The target was a putative pre-16S rRNA nuclease from Chloroflexota.

Target sequence: MRTLGLDVGNRRIGISISDGIGIIASPLGYITRTVQSEDVFAILREAAHHGVGHIIIGIPFLANGSIGEQARLVNKFRCELQAQTDLLISTWDERYSTIEAERLLREVGRKPSREKGKVDAAAAAVILQSYLDQQRS

Starting nanobody, numbered sequentially along the chain: QVQLAETGGGLVQPGGARTLSCAASESNLDINAMGWYRQAPGKPRELVAEISGDGDILYGDSLKGRFTISRDNAANTVNLQMNNLAPEDTALYYCNALIRGGRLLNSYWGQGTQVTVSS

Predicted structure:
């Protein structure tokens, strides 16, 4: 089974996907947010389509490790997501990145600004790649 | 292995009250948040309430102020006080905890406890 990575923002949710053996994360796409219940169903539809068994959500703690406004937004989405599925849901502390995740982020930063959705999907891939790298170390 | 044990379910008359309790099986867990979800027959599961170690509380939209969540961090226990119960509150109530394992917060579920409101 595959793992789905999410970068939950105010306007968009970036989406990434693992390979079948859990080594490489790739950008998958994004959704433009509308109503939270519809956003949740859109994510679950993607998970079902790709045979996903685990969803990793990046959580943006403040530098001191406390919960700020953005982390609260992510937690509200996570709670509604958790309610609607039996899939394993975990959060990943975004303060921990890896060399490979940083490389992906640098490559995305070279793209034209008109490709904003690719930035969101790449951020989701950074989150997922960081998780996958820890699982293999 | 972490286990969550729910207690306090059962049969209650409309207008009645119940307190659900959930305790984690192990001491020294780094529990980030605990909460309650419920699933009524034929309906999707929904958030009832979640409380973090910081004291932040998130209530589900359908509760209309009748339920209060509280947490005893020393005992790794979460309680849900339910007042003025009505037939629509009949559901299987699940405890959930987010527990830190390294850089992850992982979700753990209890087996659930049934609350039945009938006249």
């Amino acid at each position: 089974m595959r793992t789905l990575g999410l970068d939950v923002g105010n306007r968009r949710i970036g989406i990434s996907i693992s390979d079948g053996i859990g080594i490489i994360a790739s950008p998958l796409g994004y959704i433009t947010r509308t109503v939270q219940s519809e956003d949740v169903f859109a994510i679950l539809r993607e998970a079902a389509h790709h045979g996903v068994g685990h969803i990793i959500i990046g959580i943006p703690f403040l530098a001191n490790g406390s919960i700020g406004e953005q982390a609260r937004l992510v937690n509200k989405f996570r709670c509604e997501l958790q309610a609607q599925t039996d899939l394993l849901i975990s959060t990943w502390d975004e303060r921990y990145s890896t060399i490979e995740a940083e490389r992906l982020l640098r490559e995305v930063g070279r793209k034209p600004s008109r490709e904003k959705g690719k930035v969101d999907a790449a951020a989701a891939a950074v989150i997922l790649q960081s998780y996958l790298d820890q699982q293999r170390s | 292995q972490v286990q969550l044990a729910e207690t306090g379910g059962g049969l209650v008359q409309p207008g009645g009250a119940r307190t659900l309790s959930c305790a984690a099986s192990e001491s020294n867990l780094d529990i980030n948040a605990m909460g309650w979800y419920r699933q009524a027959p034929g309906k999707p599961r929904e958030l009832v309430a979640e409380i973090s170690g910081d004291g932040d509380i998130l209530y589900g939209d359908s509760l209309k102020g009748r339920f209060t969540i509280s947490r005893d961090n020393a005992a790794n226990t979460v309680n849900l006080q339910m007042n003025n119960l009505a037939p629509e509150d009949t559901a299987l109530y699940y405890c959930n905890a987010l527990i830190r394992g390294g850089r992850l917060l992982n979700s753990y579920w209890g087996q659930g406890t049934q609350v039945t409101v009938s006249s």

All structures and binding effects here were model predictions, and experiments might show something different.

The first design made the change Asn106Tyr in the binder's CDR3, where the asparagine hydrogen-bonded to target Ser90. Under this change, predicted affinity went down. The tyrosine only grazed target Ser90 and Gln135, so it had probably given up a useful polar contact for little in return.

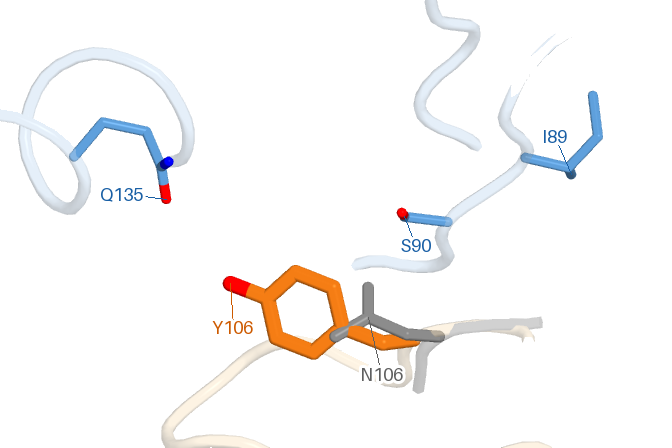
Asn106Tyr near target Ser90 and Gln135, with the old side chain gray, the new one orange and target residues blue. Here and below, any dashes link polar atoms that lie close in one sampled model; a bond that most other predictions lack is treated as absent in the text.

Glu50Asp shortened a CDR2 residue that formed a salt bridge with target Arg78 and lay against Cys79. With it included, the binder was predicted to fall far behind the starting design. Aspartate kept both contacts and added a hydrogen bond to target Asn75, but binder Tyr37 and Asn96 lost theirs to target Gln82. Reaching Arg78 with a shorter side chain may have strained the neighboring interface.

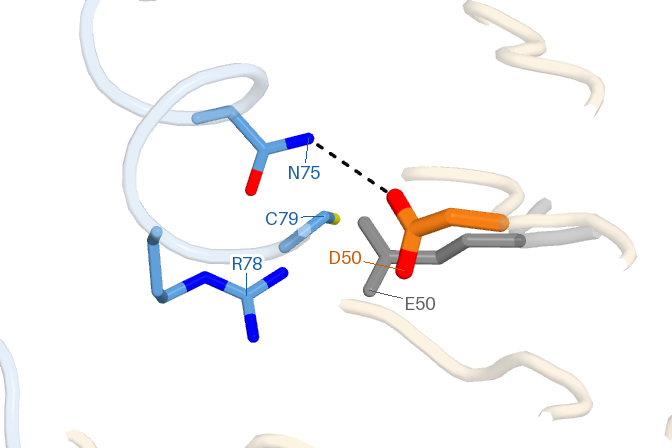
Glu50Asp with target Asn75, Arg78 and Cys79.

Leu104Tyr replaced a CDR3 leucine that rested against target Trp92 and Tyr131. This variant was expected to bind far less tightly than the starting design. Tyrosine touched the same residues, but the binder shifted, gaining contacts around target Ile67 and Arg72 while losing framework contacts with Gln82 and Ala83. The ring was probably too bulky to fit the original arrangement.

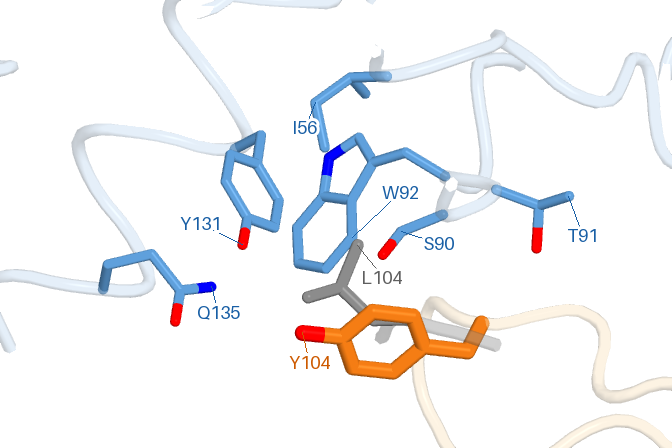
Leu104Tyr with target Trp92 and Tyr131.

Arg100Tyr changed a CDR3 residue that only brushed target Phe61. Modelled affinity fell. Tyrosine made just as little contact, so the structure offered no clear explanation.

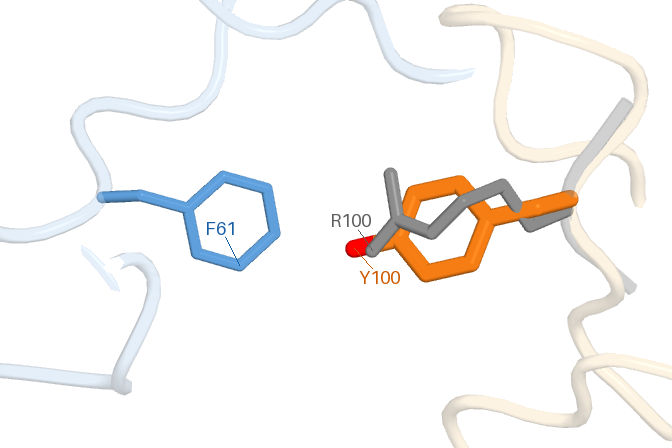
Arg100Tyr beside target Phe61.

The next design paired Leu98Lys and Ser107Leu in CDR3. The leucine had leaned on target Arg78, while the serine had scarcely reached Gln82 and Ile89. With both included, the binder was predicted to underperform the starting design. Leu107 packed against target Gln82 and Ile89, and Lys98 hydrogen-bonded to Asn75 but brought its positive charge close to Arg78. Repulsion may have outweighed the gains, though neither change was tested alone.

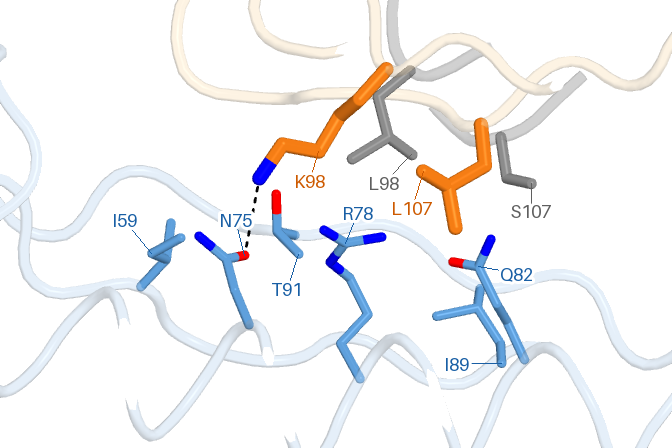
Leu98Lys and Ser107Leu with target Asn75, Arg78, Gln82 and Ile89.

Leu104Phe and Leu105Val altered adjacent CDR3 leucines, the first against target Trp92 and Tyr131, the second against Phe61 and joined to Thr91 by a backbone hydrogen bond. The variant was expected to bind less tightly than the starting design. Phe104 additionally reached target Gln135, while Val105 kept the backbone bond but lost Phe61. Binder Leu98 also left target Arg78. Either crowding at 104 or reduced packing at 105 could have been responsible.

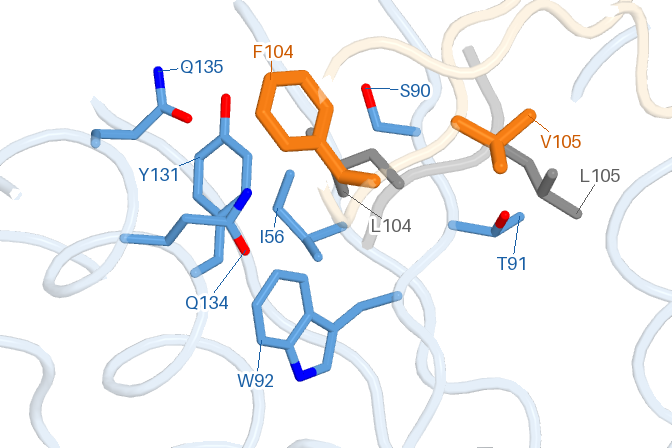
Leu104Phe and Leu105Val with target Thr91, Trp92, Tyr131 and Gln135.

Asp56Asn neutralized a CDR2 residue salt-bridged to target Arg72, and Leu104Arg replaced the leucine beside Trp92 and Tyr131. Under the pair, computed affinity dropped sharply. Asn56 made only a hydrogen bond to Arg72. Arg104 kept the aromatic contacts and hydrogen-bonded to Tyr131, but binder Asn96 lost its bond to target Gln82. Both the missing salt bridge and the new charge in a hydrophobic patch were plausible costs.

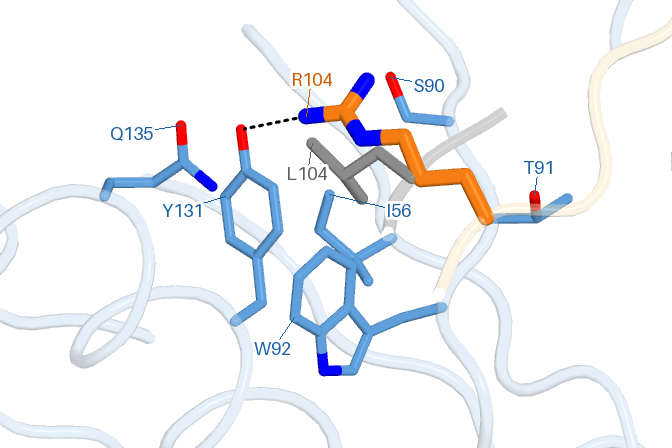
Leu104Arg with target Trp92 and Tyr131.

Arg103Gly removed a CDR3 side chain that lay across target Trp92, Tyr96 and Gln134, at a position whose backbone bonded to that of Asp93. With this change, the binder was predicted to outbind the starting design, and it became the best design so far. Glycine kept the Asp93 bond and made another through its backbone to target Gln134. The long, charged arginine had apparently cost more than its packing returned.

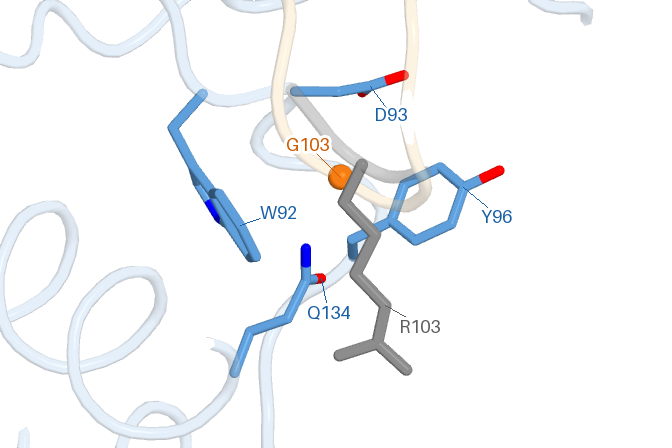
Arg103Gly with target Trp92, Asp93, Tyr96 and Gln134.

Leu104Phe was then tried alone on the Gly103 binder, where the leucine touched target Ser90, Trp92 and Tyr131. The variant was expected to bind less tightly than the best design so far. Phenylalanine gained Gln135 but lost Ser90. Like the tyrosine result, this suggested that leucine fitted the site better than an aromatic ring.

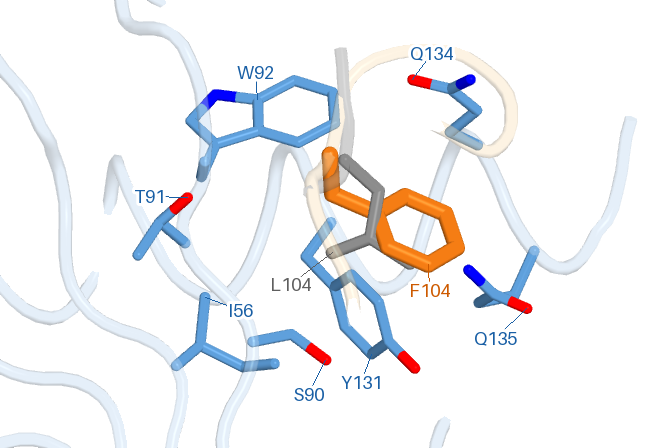
Leu104Phe with target Ser90, Trp92, Tyr131 and Gln135.

Leu105Gln and Ser107Asn put amides into CDR3. The leucine had touched target Phe61 and Thr91, and the serine had sat just within reach of Gln82, Leu88 and Ile89. Predicted affinity went up, and both changes joined Gly103 in the best design so far. Gln105 gave up Phe61 but kept its backbone bond to Thr91 and added a side-chain bond there. Asn107 hydrogen-bonded to target Gln82. Either new bond could have helped.

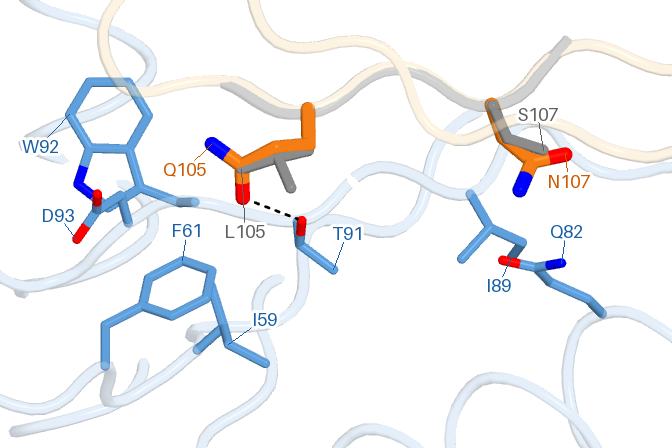
Leu105Gln and Ser107Asn with target Phe61, Gln82 and Thr91.

Glu50Ile and Asp54Ser removed two CDR2 acids, the partner of target Arg78 and an aspartate that grazed Ser66 and Ile67. With both included, the binder was predicted to trail the best design so far by a wide margin. No reliable bound arrangement emerged, so the new contacts could not be read. Losing the Arg78 salt bridge was one possible cause.

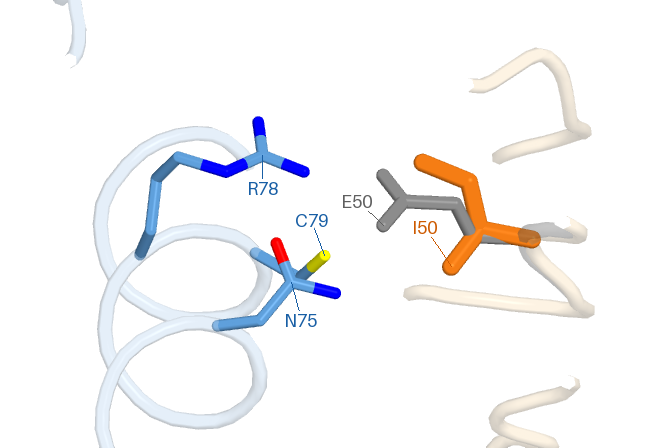
Glu50Ile with target Asn75, Arg78 and Cys79.

Glu50Tyr replaced that same glutamate, alongside Leu104Val at the leucine touching target Ser90, Trp92 and Tyr131. This variant was expected to bind less tightly than the best design so far. Tyr50 retained target Cys79 without the salt bridge, and Val104 reached only Tyr131. Binder Tyr37 and Asn96 lost their bonds to target Gln82, with Tyr37 bonding to the Cys79 backbone instead. Valine seemed too short, although the loss could have come from either site.

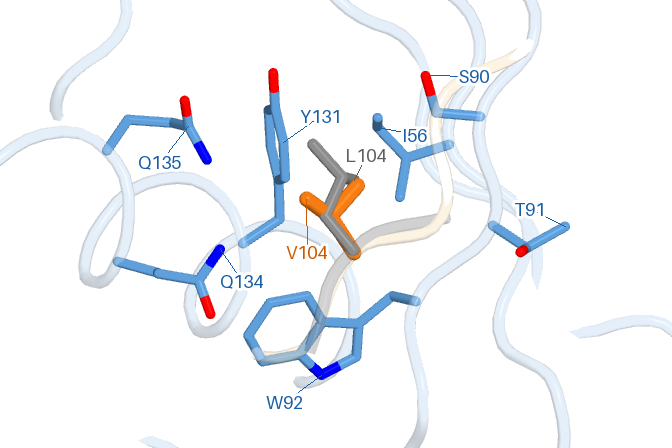
Leu104Val with target Ser90, Trp92 and Tyr131.

Asp56Ile replaced the CDR2 aspartate that touched target Ile67 and paired with Arg72, while Leu98Ile reshaped the CDR3 residue against Arg78. Under these changes, modelled affinity fell steeply. Both isoleucines preserved the packing, but the Arg72 salt bridge disappeared. Binder Asn96 and Trp109 also lost target Gln82, and new contacts with Phe61 and Ile89 did not compensate. The missing charge may have mattered, but its effect was not isolated.

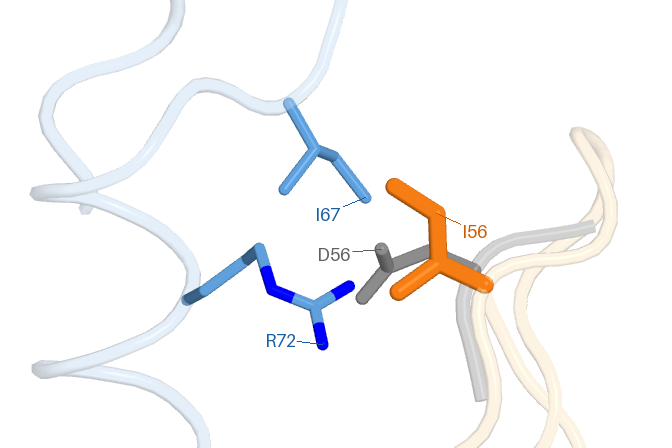
Asp56Ile with target Ile67 and Arg72.

Gly103Pro changed the glycine bonded to the backbone of target Asp93, and Gln105Leu restored leucine where glutamine had hydrogen-bonded to Thr91. With both included, the binder was predicted to outbind the best design so far, and it took that place. Pro103 packed against target Trp92, Tyr96 and Gln134, Leu105 regained Phe61, and both kept their backbone bonds. Proline plausibly recovered the original arginine's packing without its charge and stiffened the loop, though leucine may have shared the credit.

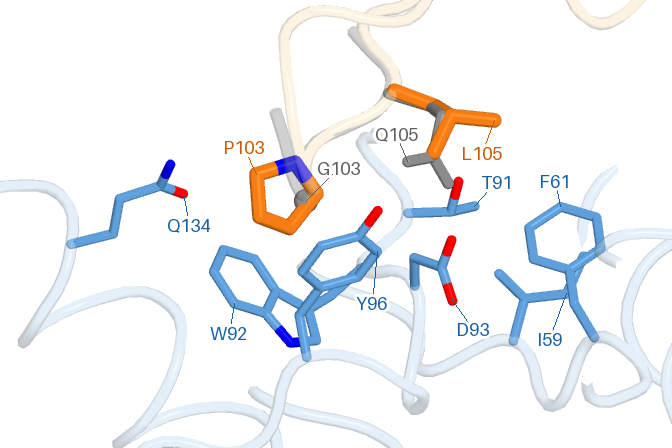
Gly103Pro and Gln105Leu with target Phe61, Thr91, Trp92, Tyr96 and Gln134.

Ser52Ala changed a CDR2 residue in faint contact with target Ile67, and Asn107Arg replaced the asparagine bonded to Gln82. The variant was expected to bind far less tightly than the best design so far. Its position on the target was too uncertain for contacts to be assigned. Arginine might have crowded Gln82 or been repelled by target Arg78, but this remained speculation.

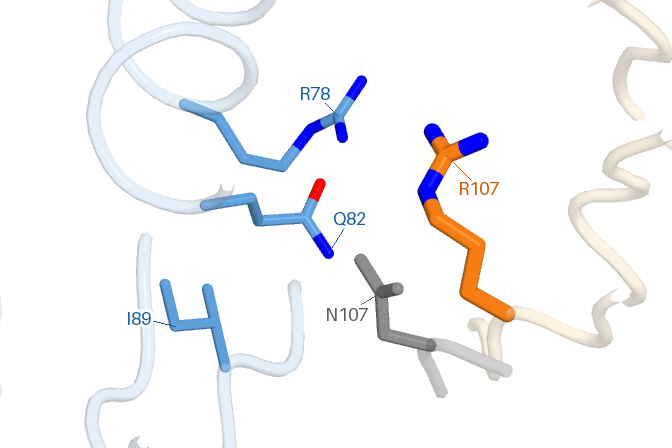
Asn107Arg with target Arg78, Gln82 and Ile89.

The best design overall differed from the start by Arg103Pro and Ser107Asn. It was predicted to bind far better, with a confidently modelled interface.

Its sequence: QVQLAETGGGLVQPGGARTLSCAASESNLDINAMGWYRQAPGKPRELVAEISGDGDILYGDSLKGRFTISRDNAANTVNLQMNNLAPEDTALYYCNALIRGGPLLNNYWGQGTQVTVSS

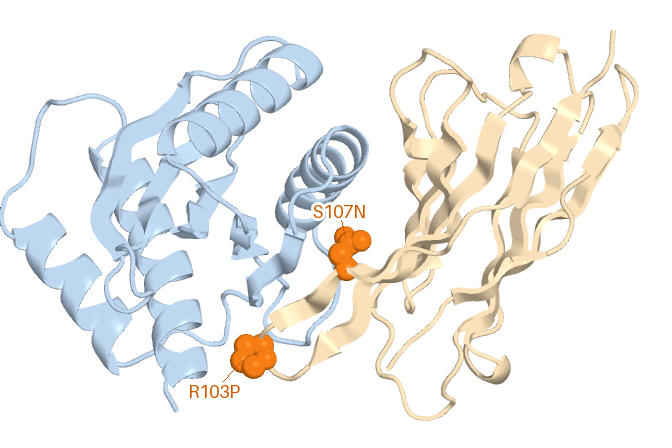
The final complex, with the target pale blue, the binder pale orange and the changed side chains as orange spheres.

The predictions favored a binder whose CDR3 ran along the target's strand, with backbone bonds from positions 103 and 105 to target Asp93 and Thr91. Here they preferred compact proline at 103, leucine at 104 against target Trp92 and Tyr131, and asparagine at 106 for Ser90. Position 105 accommodated leucine or glutamine.

On the target's helix, they favored acids facing the arginines, with binder Glu50 at Arg78 and Asp56 at Arg72. Target Gln82 was best served by hydrogen bonds from binder Tyr37, Asn96 and Asn107, while framework Arg45 held the nearby target backbone. The predictions argued against aromatic rings at 104, tyrosine at 100 or 106, and shortening Glu50. Less certainly, since these changes came in pairs, they also disfavored removing either acid or adding positive charge at 98, 104 or 107.